Side-chain swaps in a nanobody designed against a Bacteroidota type 11 methyltransferase

The surface covered by the nanobody consisted of a helix bearing charged and nonpolar side chains and the exposed edge of a neighbouring strand. The target was a type 11 methyltransferase from Bacteroidota, possibly a single domain of it. Structures and binding outcomes alike were computer predictions, and none was measured.

Target sequence: MKTVEIFKTDVRDEKNACKIIKFLLAKYNNVYKINFDLEDEDNILRVEANRTEIKIRDIIQTVVGLGYRCERIK

Starting nanobody: QVQLQESGGGSVQAGGSLKLSCAASGRTYIIYEMGWFRQAPGQDREFVATIDYDGDTDYADSVKGRFTISRDNAKNTGYLQMNSLKPEDTAVYYCAAALGGRLRSGGAEDYWGQGTQVTVSS

Co-folded model of the target and the binder:
Amino acid sequence: MKTVEIFKTDVRDEKNACKIIKFLLAKYNNVYKINFDLEDEDNILRVEANRTEIKIRDIIQTVVGLGYRCERIK
Amino acid sequence: QVQLQESGGGSVQAGGSLKLSCAASGRTYIIYEMGWFRQAPGQDREFVATIDYDGDTDYADSVKGRFTISRDNAKNTGYLQMNSLKPEDTAVYYCAAALGGRLRSGGAEDYWGQGTQVTVSS
Repeated sequence: MKTVEIFKTDVRDEKNACKIIKFLLAKYNNVYKINFDLEDEDNILRVEANRTEIKIRDIIQTVVGLGYRCERIK
Repeated sequence: QVQLQESGGGSVQAGGSLKLSCAASGRTYIIYEMGWFRQAPGQDREFVATIDYDGDTDYADSVKGRFTISRDNAKNTGYLQMNSLKPEDTAVYYCAAALGGRLRSGGAEDYWGQGTQVTVSS
């Protein structure tokens, strides 16, 4: 069963987005599909999982710890 | 909705070289990992090489030292330089892209090209 969580961020460029993707993939042992839509004015972070729980608070805390704003969008 | 177009395939003598290209278009997302896979007639598709956005690479043992994967992030284009080609390298070569994961993780939303034939004659 696929689940998806979407987050508003202030990540604005591909290099920083890539660093975040790489960090999150490594932290969660590559179990998530992670991408940014930087053309969206909310700089959307999208996290998708298949048969695995999305650790929403962990993801938010991680992105904030890297120096960015991050909040879940319902 | 990423569209991948391979080019550079063809026929070459054993010991020769070819360079494959894979141009990605239609995207609004980051292509985190690009890769090449190949399929010979009657065989399963096999891994050849991957490269992530930072340029970190991985290769199948059968091609190490002979093939080099690279990418140009500004052009969203991947390349596979194939040197010292052998008849067993004959296959259809497929470019693949994963937007936010690893290609070999089995994700259903990986994108694939149509394939380009590489033929190596002895």

Residues were numbered sequentially along each chain, without an antibody numbering scheme. The target helix presented Glu14, Cys18, Ile21, Lys22 and Leu25, and the strand ran from Lys33 to Asp37. Each mutant was made from, and compared with, the best design so far. All swaps were in the binder's antigen-binding loops, CDR1 to CDR3.

The first mutant carried p.Ile30Asn in CDR1, where the isoleucine lay against target Glu14 and made a backbone hydrogen bond to Asn35. With this swap in place, predicted binding stayed level, and the starting design was retained. The asparagine touched target Asn35 and Phe36 and hydrogen-bonded to the Phe36 backbone. Binder Tyr29 shifted toward target Glu14 and Leu38, while binder Asp52 lost its salt bridge to Lys22, so gains and losses probably cancelled.

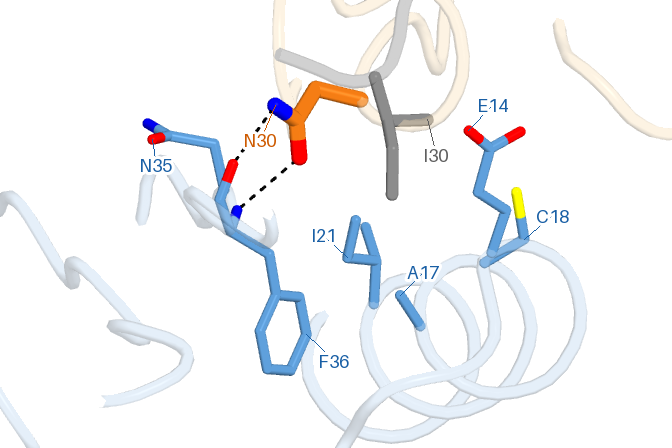
The p.Ile30Asn swap near target Glu14, Asn35 and Phe36, with the old side chain gray, the new one orange and target residues blue. These views use one predicted model apiece and draw its polar contacts as dashes; some don't hold up in repeat predictions, and the text doesn't count them.

In CDR3, p.Glu109Asp shortened a side chain that sat near the like-charged target Glu48. Applied to this binder, it was predicted to be beneficial, and it was carried forward. The aspartate remained near Glu48 but formed a salt bridge with target Lys2. Removing one methylene group apparently placed the same charge where a lysine could compensate for it.

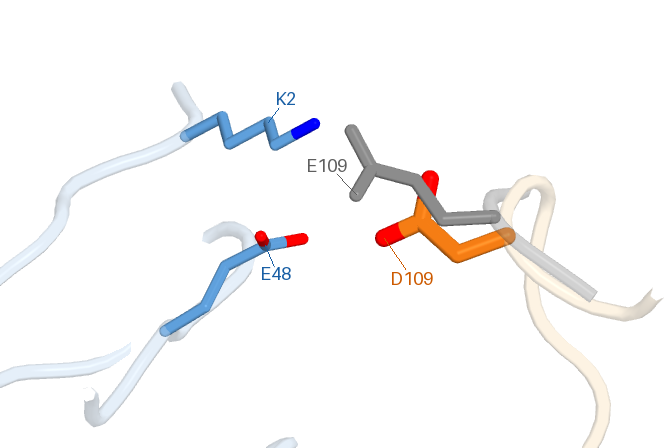
The p.Glu109Asp swap with target Lys2 and Glu48.

The CDR2 swap p.Asp54Ser removed a carboxylate that was paired with target Lys22. In the model, this mutant looked like neither a better nor a worse binder, and it was not kept. Serine still hydrogen-bonded to the lysine, which may have sufficed with binder Asp52 and Asp56 supplying negative charge.

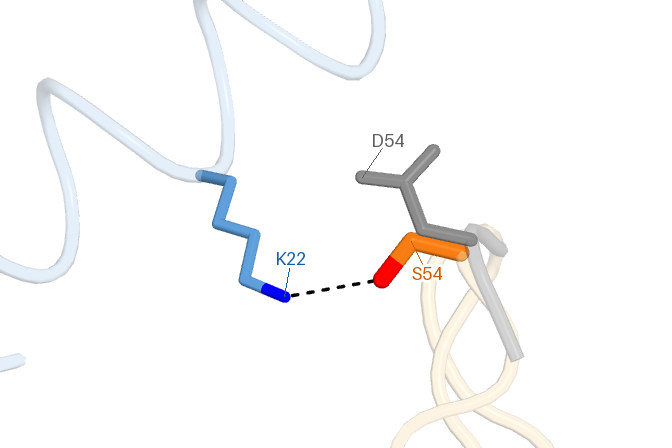
The p.Asp54Ser swap with target Lys22.

Binder Ser105, in CDR3, only grazed target Asn30 before p.Ser105Arg was introduced. With the arginine in place, predicted binding fell. It found no consistent partner, and binder Arg102 lost its contact with target Asn30. The long cationic side chain may have disturbed the loop without adding anything.

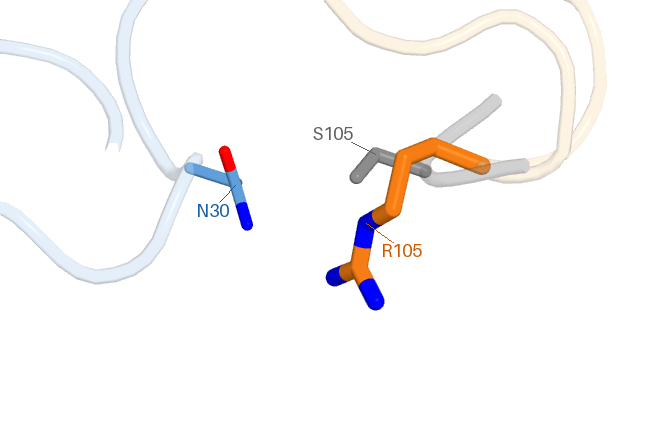
The p.Ser105Arg swap with target Asn30.

In CDR2, p.Tyr53Ser replaced a tyrosine that rested on target Glu14 and Cys18 and hydrogen-bonded to Glu14. The swap was predicted to be detrimental to binding. The mutant could not be placed reliably on the target, so its contacts were unknown. Serine retained a hydroxyl group but presumably lacked the reach and surface of the aromatic ring.

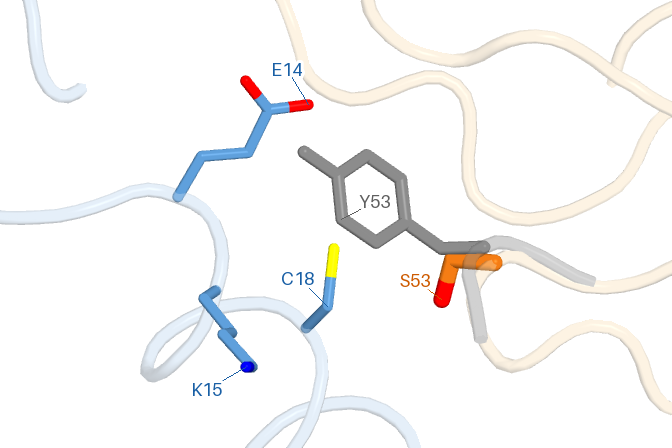
The p.Tyr53Ser swap with target Glu14, Lys15 and Cys18.

Two CDR1 swaps, p.Thr28Lys and p.Ile30Trp, were made together. The threonine had brushed target Glu39, and the isoleucine had contacted Glu14 and Cys18 while its backbone bonded to Asn35. This mutant looked like a far worse binder in the model, and its position on the target was uncertain. Tryptophan may have been too large for the space between helix and strand, although its effect could not be separated from that of the lysine.

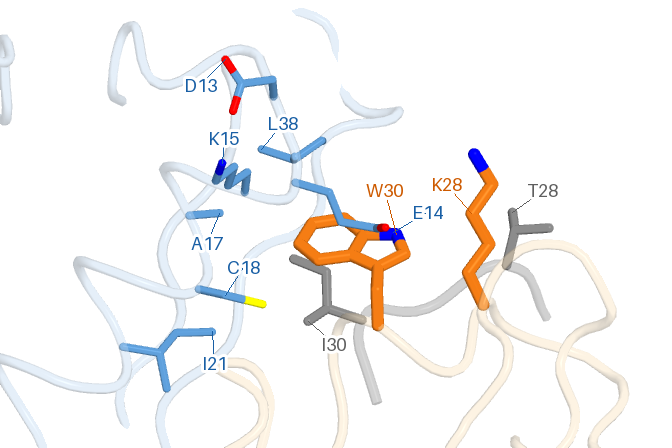
The p.Ile30Trp and p.Thr28Lys mutant laid onto the earlier design's pose, near target Glu14, Cys18, Ile21 and Leu38.

The CDR2 swap p.Asp56Arg reversed the charge of a residue that formed a salt bridge with target Lys22. With it in place, computed binding fell, and no dependable binding geometry emerged. Exchanging attraction to the lysine for repulsion was a plausible cause.

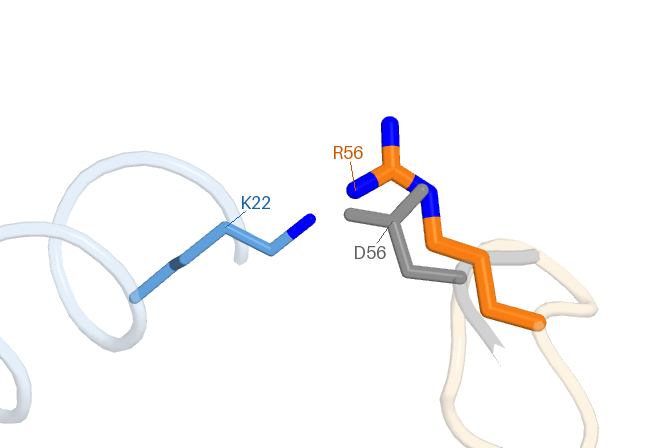
The p.Asp56Arg swap with target Lys22.

Another mutant combined p.Asp56Pro, at the same Lys22 partner, with p.Arg102Ile in CDR3, where the arginine lay against target Asn30. The pair was predicted to be detrimental. Proline made no lasting contact, isoleucine only skimmed target Asn30, and binder Asp52 also lost its bridge to Lys22. Poorer charge pairing would fit both mutants at position 56, but the Arg102 swap may have contributed here.

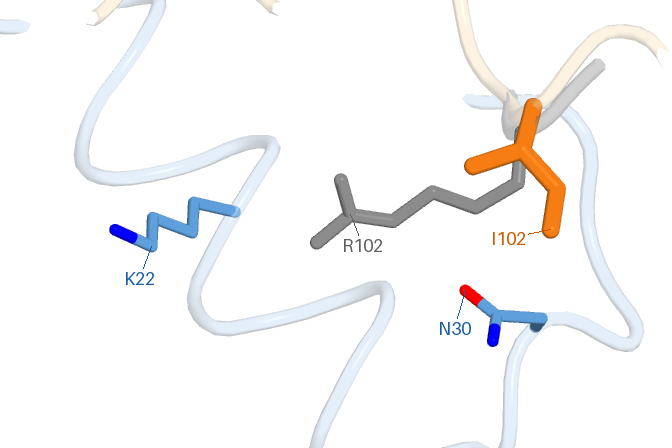
The p.Arg102Ile swap with target Lys22 and Asn30.

The CDR3 swaps p.Leu99Tyr and p.Gly100Leu altered residues whose backbones hydrogen-bonded to target Asn35 and Ile34, respectively. The mutant looked like a worse binder in the prediction and lacked a well-defined placement. With the loop so close to the strand, added bulk may have been hard to accommodate, but this mutant could not show at which position.

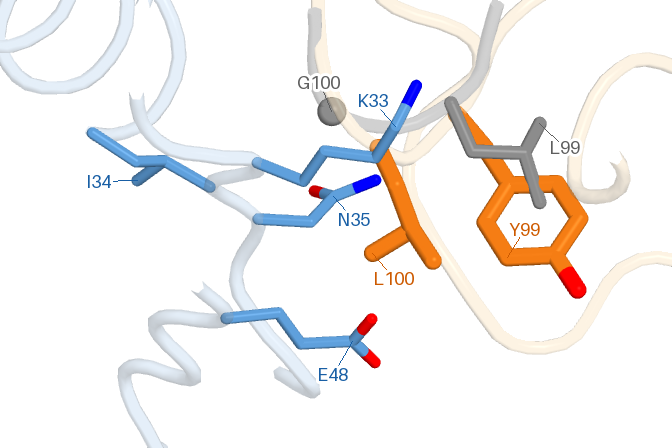
The p.Gly100Leu and p.Leu99Tyr swaps with target Lys33, Ile34, Asn35 and Glu48.

Next, p.Ile30Gly removed the CDR1 side chain lying on target Glu14 and Cys18, and p.Gly101His enlarged a CDR3 residue in marginal contact with Leu25. With both in place, predicted binding fell, and the complex was modelled with little confidence. Lost packing at position 30, crowding at position 101 or both could have been responsible.

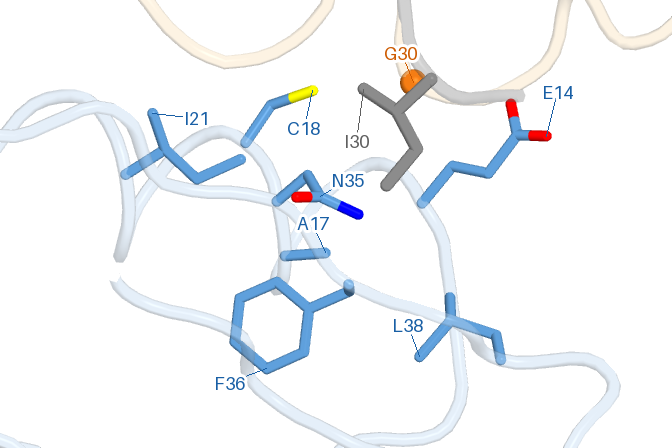
The p.Ile30Gly swap with target Glu14, Cys18, Ile21 and Asn35.

The swap p.Leu99Tyr, at the residue whose backbone bonded to target Asn35, was then paired with p.Thr28Ile, at the CDR1 residue bordering Glu39. The combination was predicted to be neutral and was not adopted. The tyrosine lay on target Asn35 and hydrogen-bonded to Arg46, whereas the isoleucine had no regular partner and binder Arg102 left target Asn30. Position 99 thus seemed able to accept a ring, suggesting that p.Gly100Leu had caused the earlier decline.

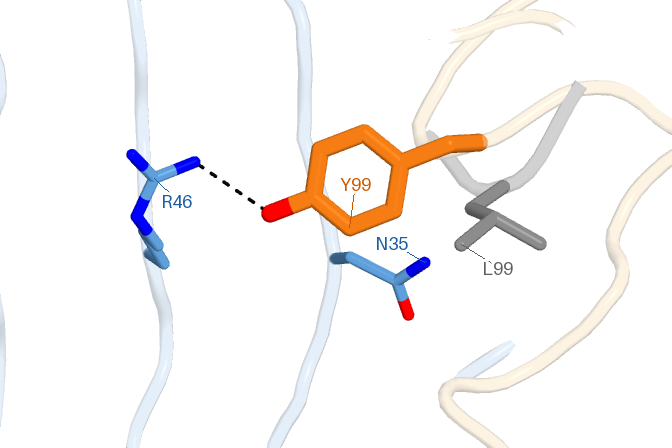
The p.Leu99Tyr swap with target Asn35 and Arg46.

On its own, p.Gly100Asn added a side chain to the CDR3 residue paired backbone to backbone with target Ile34. The mutant looked like a worse binder in the model and could not be positioned with confidence. Glycine probably allowed a close approach or a backbone conformation that larger residues, polar or nonpolar, adopted less readily.

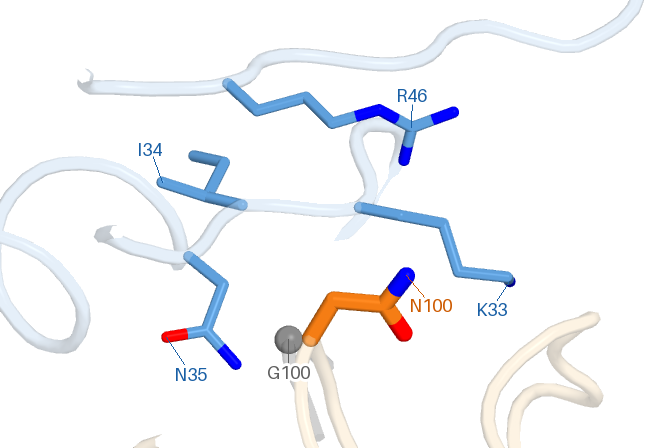
The p.Gly100Asn swap with target Lys33, Ile34, Asn35 and Arg46.

In CDR1, p.Thr28Tyr was combined with p.Tyr32Leu. The threonine had been at the fringe near target Glu39, and the tyrosine had covered Ile21, Lys22 and Leu25. With these swaps in place, predicted binding rose sharply, and both were carried forward. Leu32 stayed on target Ile21 and Lys22, and Tyr28 lightly touched Phe36 and Asp37.

Elsewhere, binder Ile30 lost contact with target Cys18, Leu99 lost its bond to Asn35, and Arg102 moved from target Asn30 toward the like-charged Lys22. These contacts did not explain the gain. Leucine may have fitted the helix more comfortably, but neither swap was tested alone.

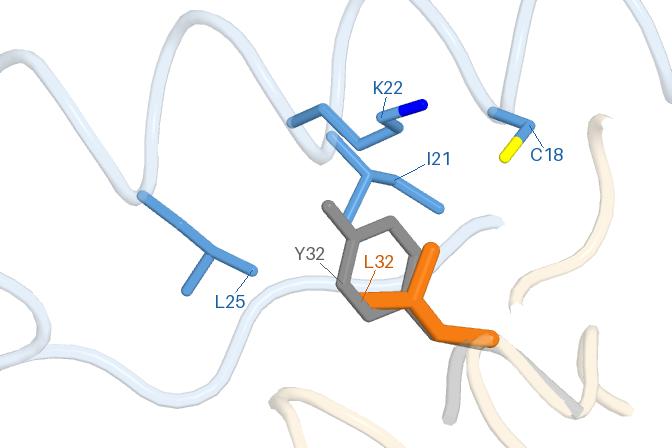
The p.Tyr32Leu swap with target Cys18, Ile21, Lys22 and Leu25.

On this new background, p.Tyr53Ser again removed the ring from target Glu14 and Cys18, while p.Asp109Tyr replaced an aspartate that by now formed a salt bridge with Lys33. The pair was predicted to be strongly detrimental, and no reliable complex was obtained. The serine swap had already been unfavorable alone, and losing the charge at position 109 may have compounded it.

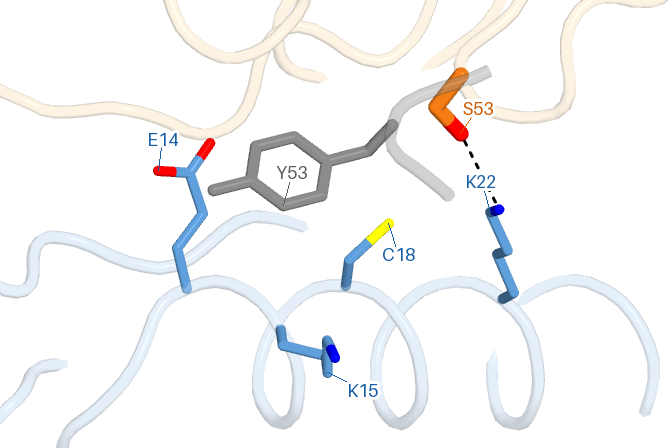
The p.Tyr53Ser swap with target Glu14, Lys15, Cys18 and Lys22.

The CDR3 swap p.Leu99Ser changed a residue that now had only slight contact with target Asn35. In the model, this mutant looked like a better binder, and it became the best design so far. Serine was just as loosely engaged, but binder Tyr28 now rested on target Asp37 and hydrogen-bonded to it. The benefit was therefore probably indirect, perhaps arising from a small adjustment of the loops.

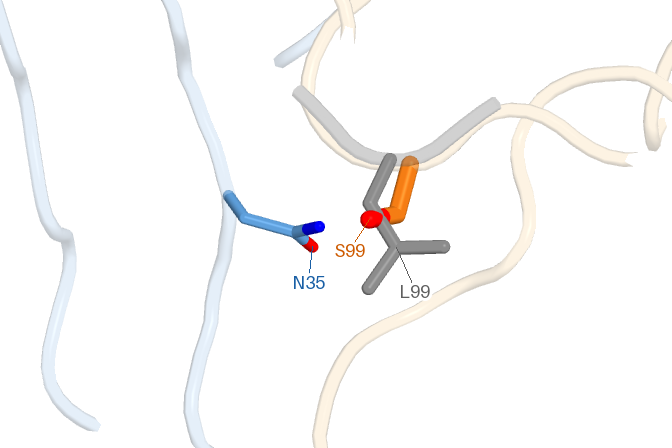
The p.Leu99Ser swap with target Asn35.

In CDR2, p.Tyr53Val put a short nonpolar side chain in place of the tyrosine contacting target Glu14 and Cys18. With valine in place, predicted binding fell steeply. It touched Cys18, as binder Ile30 now did too, but no longer reached Glu14, and binder Tyr28 lost its hold on Asp37. Together with the serine result, this suggested that the site favored a side chain able both to cover the helix and to bond to Glu14.

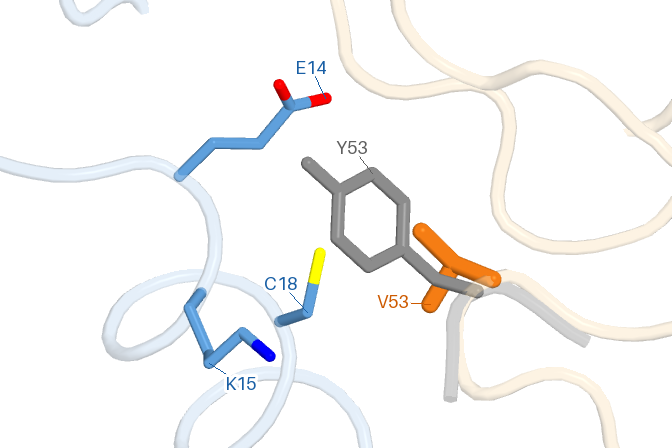
The p.Tyr53Val swap with target Glu14, Lys15 and Cys18.

The swaps p.Tyr29Thr and p.Gly100Gln changed the CDR1 ring lying along target Asn35, Phe36 and Asp37 and the CDR3 glycine bonded to Ile34. Together they were predicted to be strongly detrimental. Threonine scarcely reached the strand, although glutamine contacted target Lys33 and Ile34 and hydrogen-bonded to the Ile34 backbone. Binder Arg27 exchanged target Glu14 for Asp37 and Asp40, and the Tyr28 hydrogen bond and Asp52 salt bridge disappeared. Either swap could have displaced the loops.

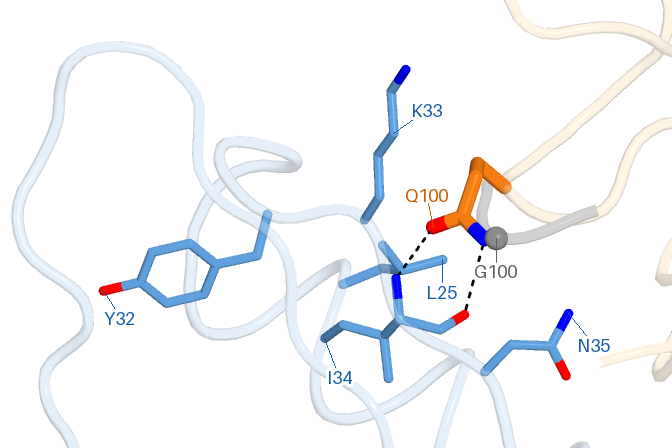
The p.Gly100Gln swap with target Tyr32, Lys33, Ile34 and Asn35.

The best design overall carried p.Thr28Tyr, p.Tyr32Leu, p.Leu99Ser and p.Glu109Asp. It was predicted to bind far better than the starting nanobody, and its interface was modelled with confidence.

Final nanobody: QVQLQESGGGSVQAGGSLKLSCAASGRYYIILEMGWFRQAPGQDREFVATIDYDGDTDYADSVKGRFTISRDNAKNTGYLQMNSLKPEDTAVYYCAAASGGRLRSGGADDYWGQGTQVTVSS

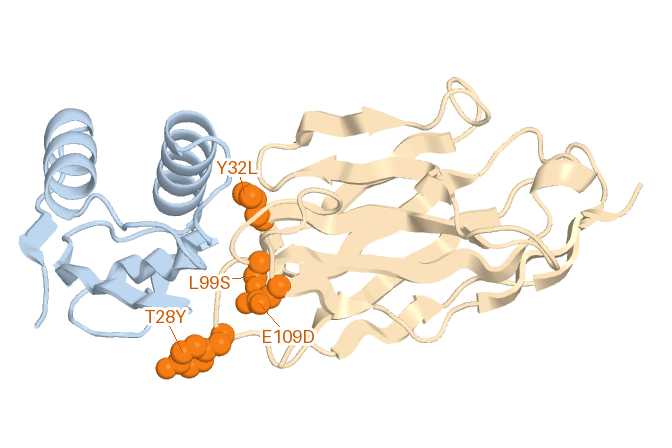
The final complex, with the target pale blue, the binder pale orange and side chains that differ from the start shown as orange spheres.

On the target helix, the predictions favored binder Tyr53 over Glu14 and Cys18, and acidic residues at positions 52, 54 and 56 around Lys22, with serine tolerated at 54. The best design also placed Arg27 and Ile30 against target Glu14 and Leu32 against Ile21 and Lys22. Along the strand, the predictions favored Gly100 against the Ile34 backbone and a short acidic side chain at 109, finally paired with Lys33. Tyr29 covered target Asn35 to Asp37, and Tyr28 bonded to Asp37 once position 99 was serine, although the swaps at 28, 29 and 32 were assessed only in pairs.

The predictions disfavored small residues at binder position 53, a side chain at 100, and arginine at 56 or 105. Less certainly, they disfavored tryptophan or glycine at 30 and the loss of Tyr29 or of the charge at 109. Overall, the model favored aromatic rings on the helix and strand, carboxylates beside the target's lysines, and an unobstructed backbone where CDR3 met the strand edge.